The target here was a PD(D/E)XK endonuclease domain-containing protein from Actinomycetes, a member of a superfamily best known for enzymes that cut DNA. The sequence used may be only one domain of it.

Target sequence: MLAAAWFALSGHDVSWPLEPSRYDLLVSTSDGIRRVQVKTTTVRVGHTWKVYLSTAHRERKTYDPDEIDDFFVIAGDLAYYLIPVSAVGGLHAIHLSAYDRFRLVQSP

The binding site lay across the start of the chain and a neighboring sheet. Target residues L2, A4, A5, A8 and L9 came from a helix, while T40, T41, R44, W49, I74, A75, L78 and Y80 sat in strands. Loops supplied M1, W16, T42, G76, D77 and P108. Much of this surface was greasy, with threonines along one strand and two charged residues, R44 and D77, toward one side.

The binder was a 71-residue minibinder that met the site with two helices.

Starting binder sequence: QSLSARERAAIEAYYDEYAFFLNAARRDGDKARQRKIRRTFSRLAELLARRMSDPEEALRELRRAQREVDQ

Modelled complex:
């Protein structure tokens, strides 16, 4: 809900799949449709949030860029990040403090 | 007029997401986060309801969901 609202308020057409899929949202941009996987975290580590990017059953697998384009990450304080899969390739988890360059302007 | 199955699923997703963030802030004793989450989800309810087939009924259902989590 929050991710879809953010994209809609930013002027993008947003759809989500009717069937289960590897991504949560389809976002229309000027360059085409992007496949967005939404991740949420309430796990605090010091002054930042830790988010797991892999599935529970495949935590050793890196993400395949043929499956998704971006992670939309929502932290427990409702900070939003839009992180390209290429920026986190090979990682199963990240600390959001290292990804502030991808932090989004908050919408209501 | 009743809400569609898709619209009811959206209300259920609203409830689940609100509970997820608010209950974590409660467990942490973080009042400022709780206020931010409540405010954000109140605004989200208004946005979502405007996109539904019966905005007044949708807002009523979303506000009911929010009150249920707030208890």
């Amino acid at each position: 809900m929050l991710a879809a609202a953010w994209f809609a308020l930013s002027g993008h057409d947003v759809s989500w799949p009717l069937e289960p899929s590897r991504y949560d949202l389809l976002v229309s941009t000027s360059d085409g449709i992007r496949r967005v996987q939404v991740k949420t975290t309430t796990v605090r580590v010091g002054h930042t949030w830790k988010v797991y990017l892999s599935t529970a059953h495949r935590e050793r697998k890196t993400y395949d860029p043929d499956e998704i384009d971006d992670f939309f990450v929502i932290a427990g304080d409702l900070a939003y990040y839009l992180i390209p899969v290429s920026a986190v390739g090979g990682l199963h988890a990240i600390h959001l403090s290292a990804y502030d360059r991808f932090r989004l302007v908050q919408s209501p | 007029q009743s809400l569609s199955a898709r619209e009811r699923a959206a209300i259920e997703a609203y409830y689940d997401e609100y509970a997820f963030f608010l209950n974590a802030a409660r467990r942490d004793g973080d009042k400022a986060r709780q206020r931010k989450i409540r405010r954000t989800f109140s605004r989200l309810a208004e946005l979502l309801a405007r996109r539904m087939s019966d905005p007044e009924e949708a807002l009523r259902e979303l506000r009911r969901a929010q009150r249920e989590v707030d208890q």

In helix 1, binder E17 hydrogen-bonded to the backbone of target M1 and L2, F20 lay against T40 and T42, and F21 reached L2, T40, I74, G76 and L78. In helix 2, binder R33 and K36 sat near D77, while I37, T40, F41, L44, L47 and L48 covered greasy parts of the site. Everything below, structures and outcomes alike, was computed: a structure prediction model's view of the interface decided each result, and nothing was measured at the bench.

The first mutant carried a replacement in helix 2, R to W at position 33, and it was predicted to be a large setback for binding. In the starting design, R33 touched target W49 and D77, with its positive charge also close to that of R44. With W33 the model could not settle on a placement for the binder, so no new contacts could be read. One likely reason is that W has no positive charge to offer the acidic D77. The starting design remained the best design so far.

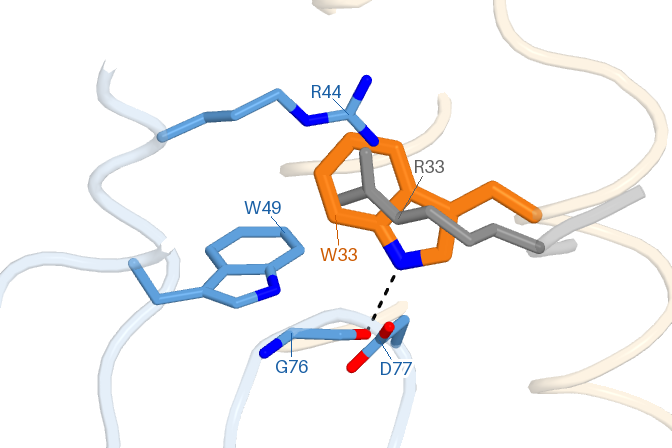
R to W at position 33 of the binder, with the old side chain in gray, the new one in orange and target residues R44, W49, G76 and D77 in blue. Throughout, dashed lines are the polar contacts of just the one model drawn; the text follows the consensus of the predictions, so the two can differ.

With L to F at position 44 in place, also in helix 2, the target was predicted to be engaged worse than by the best design so far. L44 had rested against target L2. F44 reached M1, L2 and A5, yet other binder residues lost ground: A13 left M1, F20 left T40, and E17 lost its hydrogen bond to the backbone of L2. The larger ring probably gained its contacts at its neighbors' expense. The mutant was set aside.

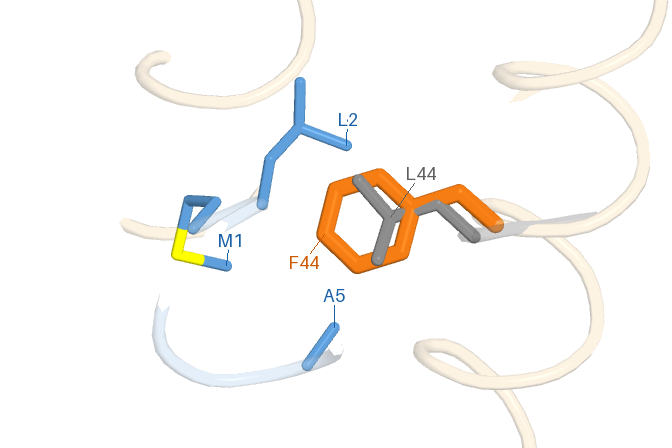
L to F at position 44 of the binder, shown with target residues M1, L2 and A5.

Next came A to R at position 13, in helix 1, and the modelled interaction kept about the same strength as that of the best design so far. Both the small A13 and the long, charged R13 touched target M1, and no other contact changed. The added length and charge seem to have found nothing new to engage. The best design so far stayed as it was, with A13.

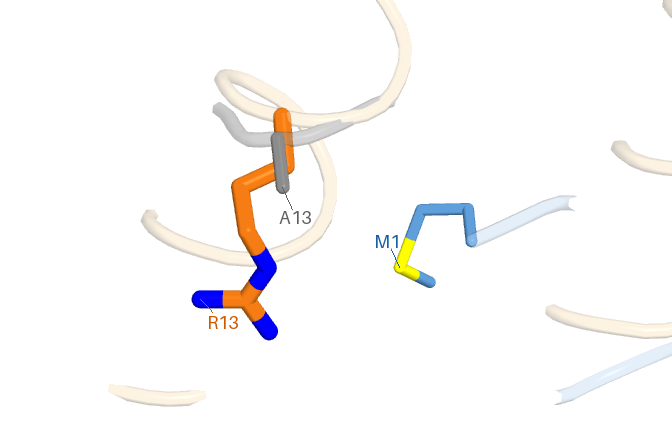
A to R at position 13 of the binder, shown with target residue M1.

The replacement of T with W at position 40 of the binder, in helix 2, was predicted to hurt binding badly. The binder's T40 had been a small side chain against target L78. With W40 the model found no placement it could trust, so the fate of that contact is unknown. The likeliest problem is size, since W is far bulkier than T. T40 was retained.

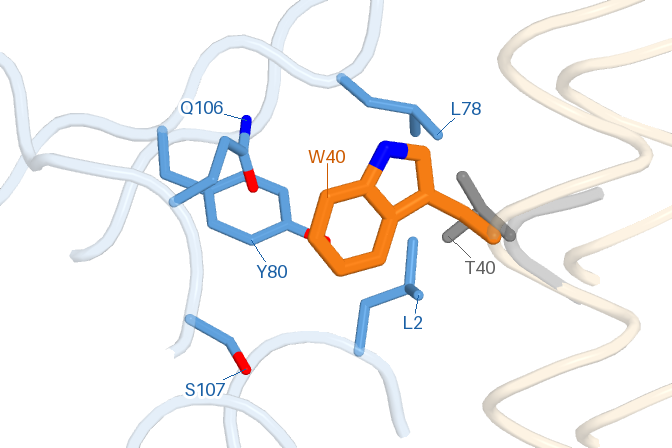
T to W at position 40 of the binder, shown with target residues L2, L78, Y80, Q106 and S107.

F to L at position 41, a neighboring site in helix 2, was a roughly neutral change for predicted binding. Both F41 and L41 lay against target L2, and the binder's L44 picked up a contact with M1. Both side chains are greasy, which may be all that this spot asks for. The best design so far kept F41.

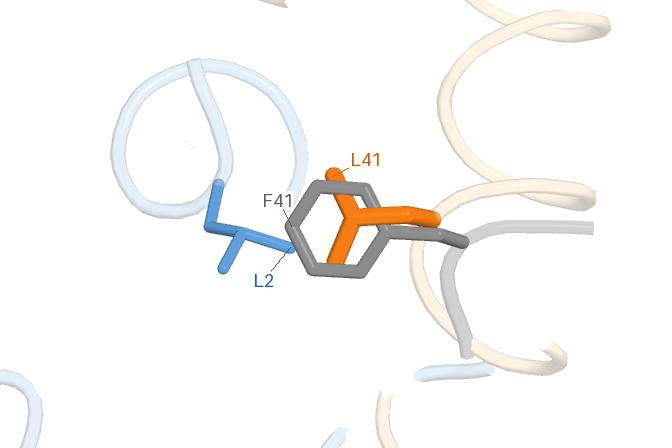
F to L at position 41 of the binder, shown with target residue L2.

With F to V at position 21 in place, in helix 1, the target was predicted to be engaged far worse than by the best design so far. F21 had touched five target residues: L2, T40, I74, G76 and L78. For V21 the model gave no reliable arrangement. V is greasy too but much smaller, so it probably could not fill the space that F had filled. F21 stayed.

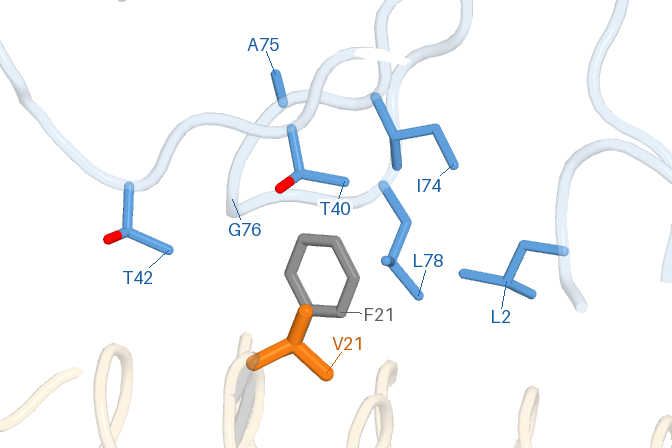
F to V at position 21 of the binder, with the variant laid onto the earlier design's pose beside target residues L2, T40, T42, I74, A75, G76 and L78.

Position 33 was then revisited with R to Q, and the modelled interaction lost a great deal of strength against the best design so far. R33 still had its contacts with target W49 and D77 before the change; with Q33, the binder's placement again became too uncertain to read. Q is polar but uncharged, so, as with W33, the missing positive charge near D77 is a plausible cause. R33 was kept.

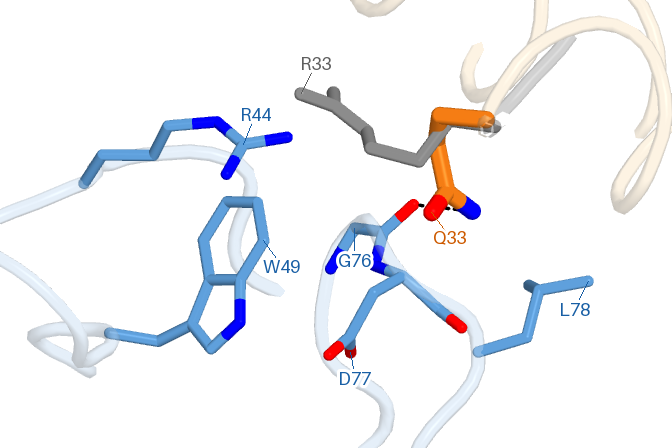
R to Q at position 33 of the binder, shown with target residues R44, W49, G76, D77 and L78.

The replacement of E with N at position 17, in helix 1, was predicted to hurt binding, and by a large margin. E17 had touched target M1 and L2 and hydrogen-bonded to the backbone of both. No dependable pose emerged with N17. N is polar as well, but it is shorter and carries no charge, so it may not have replaced what E provided. E17 stayed in the best design so far.

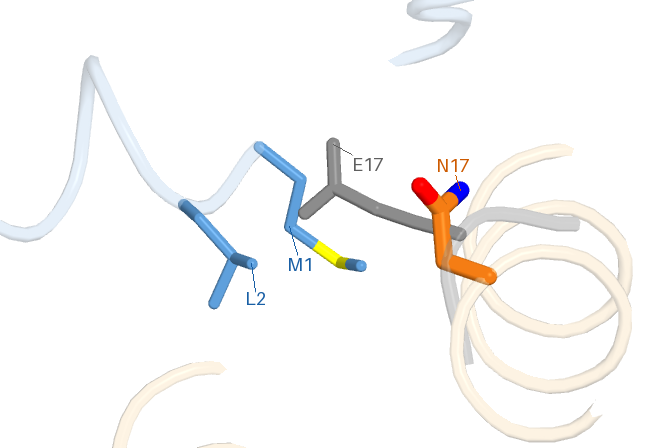
E to N at position 17 of the binder, shown with target residues M1 and L2.

The next mutant combined two replacements, E to S at position 17 and F to Y at position 41, and together they were a predicted setback for binding. S17 had no lasting contact with the target, so E17's hydrogen bonds to M1 and L2 were gone, whereas Y41 still lay against L2 as F41 had. Contacts from A13 to M1 and from F20 to T40 disappeared too. The short S probably could not reach as E had, but the pair was tested together, so the blame cannot be divided. Neither edit was carried forward.

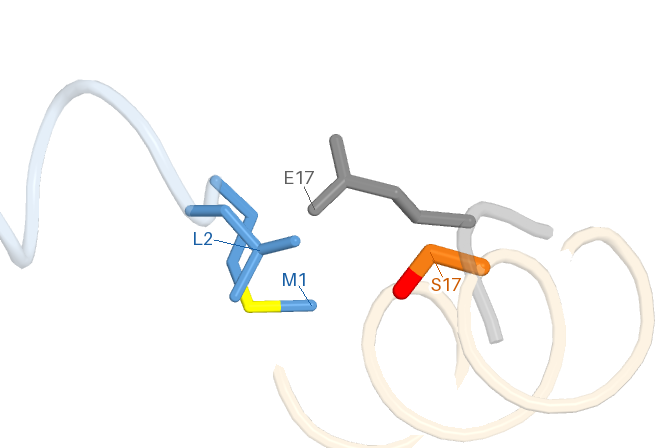
E to S at position 17 of the binder, shown with target residues M1 and L2.

With F to Y at position 20 in place, in helix 1, the target was predicted to be engaged better than by the best design so far. F20 had touched target T40 and T42 through greasy contact alone. Y20 kept both contacts and added a hydrogen bond to T40. Y is essentially F with a hydroxyl group, which suits a polar threonine strand and likely explains the gain. This mutant became the best design so far, and Y20 was carried forward.

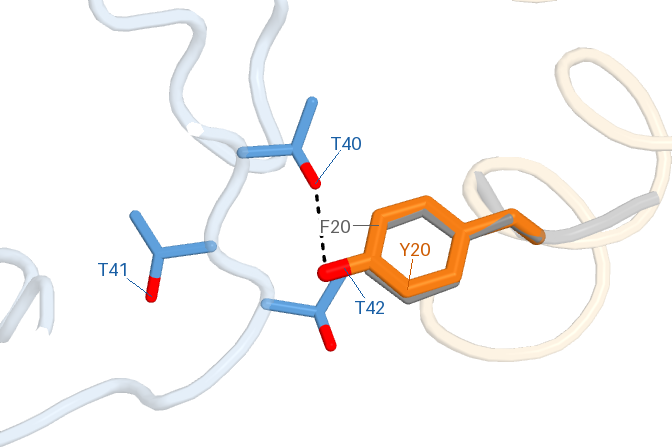
F to Y at position 20 of the binder, shown with target residues T40, T41 and T42.

Position 44 was tried again, now with L to I, and the modelled interaction lost strength against the best design so far. L44 had met target L2; I44 met both M1 and L2, and the binder's Y14 also reached M1. Against that, L48 lost its contact with M1. As with F44, local gains came with a loss nearby, though these contacts alone do not fully explain the result. L44 was retained.

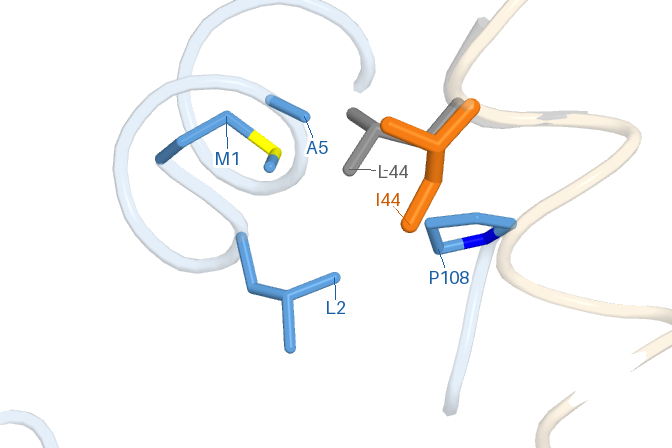
L to I at position 44 of the binder, shown with target residues M1, L2, A5 and P108.

Another double mutant followed, with A to M at position 10 in helix 1 and L to F at position 47 in helix 2, and the pair was predicted to help binding. A10 had only grazed target M1, while M10 made proper contact with it. L47 had touched A5 and L9, and F47 added A8. Elsewhere Y20 gained T41, while E17 lost its packing against M1 and R33 its contact with W49. Larger greasy side chains beside a greasy helix are a sensible reason for the gain, but the two edits were never separated. Both were carried forward in the new best design so far.

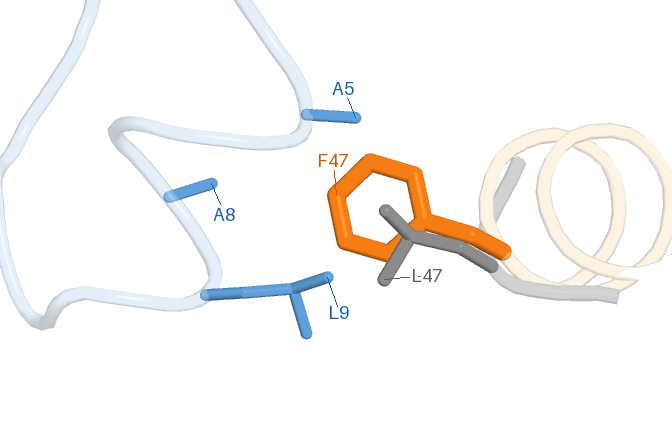
L to F at position 47 of the binder, shown with target residues A5, A8 and L9.

A to W at position 13, in helix 1, was a predicted setback for binding. A13 had touched only target M1; W13 touched M1 and W16. In exchange, E17 lost its hydrogen bond to the backbone of M1. The bulky ring may have disturbed that neighbor, an effect not seen with R13. The best design so far kept A13.

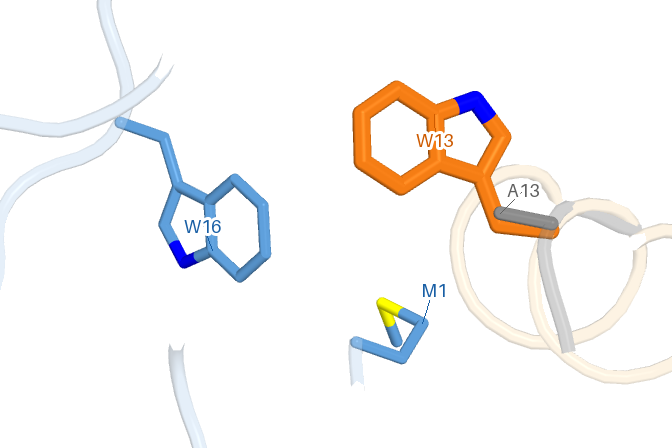
A to W at position 13 of the binder, shown with target residues M1 and W16.

With F to I at position 21 in place, the target was predicted to be engaged about as well as by the best design so far. F21 now touched target T40, T42, I74, G76 and L78, and I21 held on to T40, G76 and L78. Y20 also lost its contact with T41 and a hydrogen bond to the backbone of T42. I is larger than V, so it may have kept just enough greasy bulk, though the contacts lost might have suggested a worse result. F21 remained.

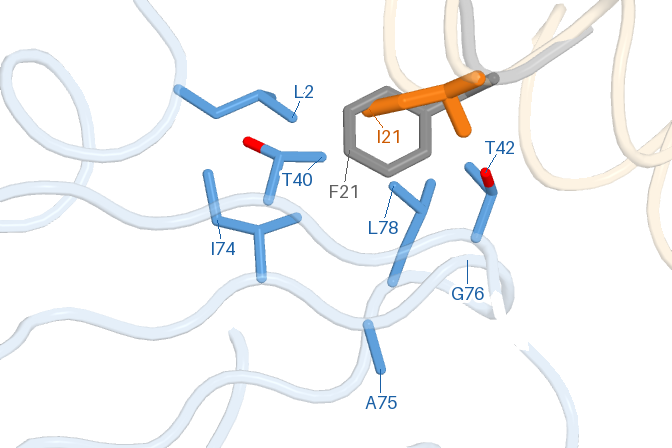
F to I at position 21 of the binder, shown with target residues L2, T40, T42, I74, A75, G76 and L78.

E to L at position 17 came next, and the modelled interaction lost much of its strength against the best design so far. E17 had hydrogen-bonded to the backbone of target M1 and L2 while resting against L2. L17 touched only M1, and M10 and A13 both lost their contacts there. A greasy side chain cannot make E's hydrogen bonds, which is the probable cause. E17 stayed.

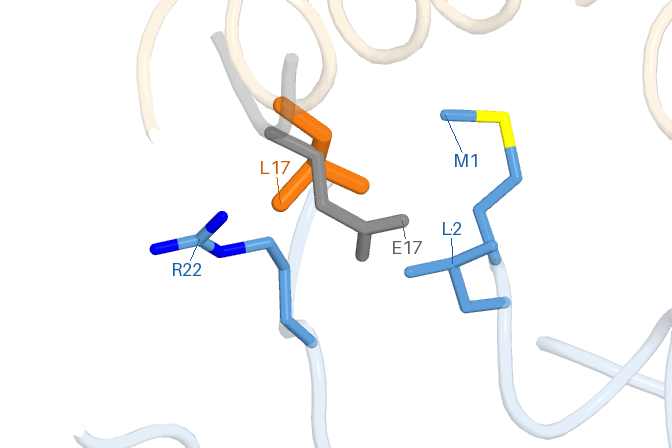
E to L at position 17 of the binder, shown with target residues M1, L2 and R22.

The replacement of L with Y at position 48, in helix 2, was predicted to help binding. L48 had made a greasy contact with target M1. Y48 kept it, added A5, and hydrogen-bonded to the backbone of M1, while E17 regained its packing against M1. Y offers both a ring and a polar group, which probably suits this mixed spot. Y48 was carried forward in the new best design so far.

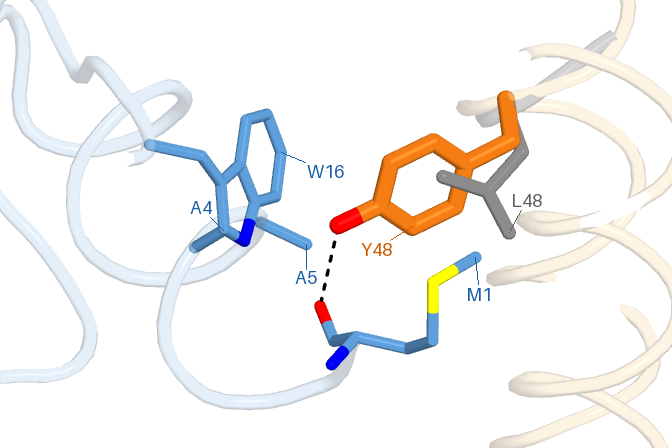
L to Y at position 48 of the binder, shown with target residues M1, A4, A5 and W16.

The following mutant paired E to K at position 17 with Y to W at position 20, and together they were a large predicted setback for binding. E17's hydrogen bonds to the backbone of target M1 and L2 vanished, and K17 did no more than brush T40. Y20 had hydrogen-bonded to T40 and to the backbone of T40, T41 and T42; W20 kept only a contact with T42. K reverses E's charge and W lacks Y's hydroxyl, so either change could have done harm, and the test cannot separate them. Both were dropped.

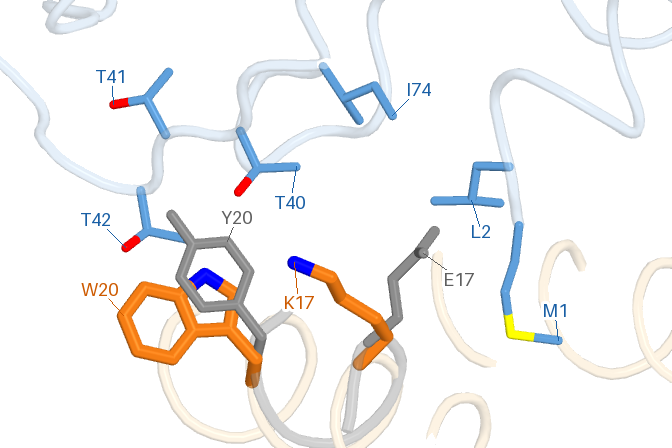
Y to W at position 20 and E to K at position 17 of the binder, shown with target residues M1, L2, T40, T41, T42 and I74.

With E to L at position 17 in place once more, now alongside Y48, the target was predicted to be engaged far worse than by the best design so far. L17 still touched target L2, but both of E17's hydrogen bonds were lost, and Y20 lost its own to the backbone of T40 and T41. As before, the missing polar group is the likely reason. E17 stayed, and the best design so far was unchanged.

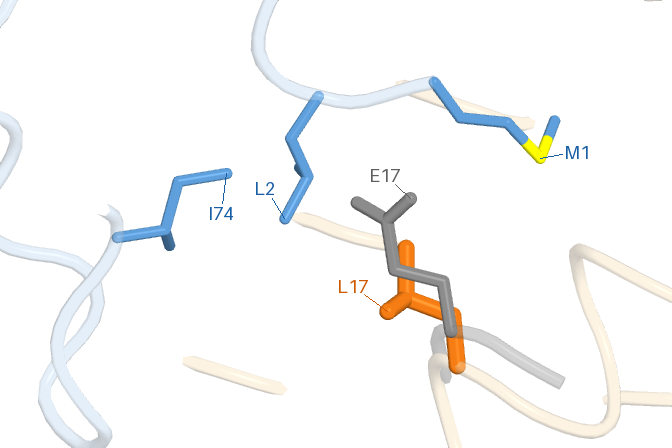
E to L at position 17 of the binder, shown with target residues M1, L2 and I74.

The overall best was therefore the design carrying M10, Y20, F47 and Y48, predicted to be a large improvement over the start. The model was confident of its interface, although M10 was no longer among the residues in clear contact with the target.

Final binder sequence: QSLSARERAMIEAYYDEYAYFLNAARRDGDKARQRKIRRTFSRLAEFYARRMSDPEEALRELRRAQREVDQ

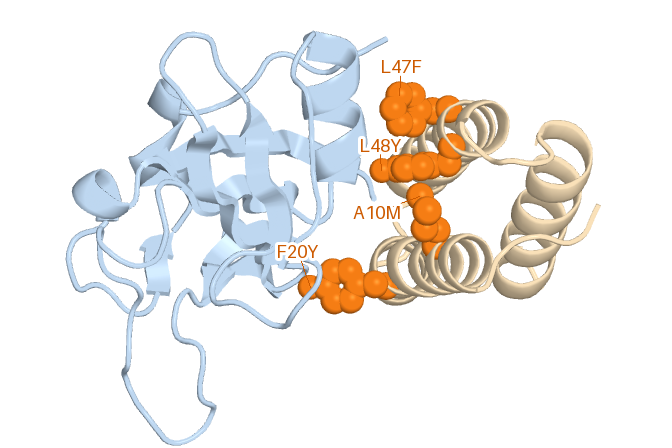
The whole final complex, with the target in pale blue, the binder in pale orange and the side chains that differ from the start as orange spheres.

What does this target want from a binder? At the start of the target chain, the predictions favor an acidic E at position 17 to hydrogen-bond to the backbone of M1 and L2. Every replacement tried there scored worse, though S and K were tested only alongside other edits. Y at position 48 adds a ring and a further hydrogen bond to M1. Along the threonine strand, Y at position 20 is favored over F because it combines contact with hydrogen bonding; W there remains unresolved, since it was tested only with K17.

The greasy patch around I74 and L78 favors a sizable side chain at position 21, where F and I did about equally well and V did not. Near D77, the predictions favor R at position 33, and losing its charge was costly with both W and Q. F at position 47 suits the greasy helix of A5, A8 and L9, but its benefit cannot be separated from that of M10.

The predictions also advise against bulk where space seems short: W did badly at positions 13 and 40. L is favored at position 44 over both F and I, while position 41 accepted either F or L. Above all, an added contact was no guarantee of a better design, because several mutants gained one while neighboring residues lost theirs.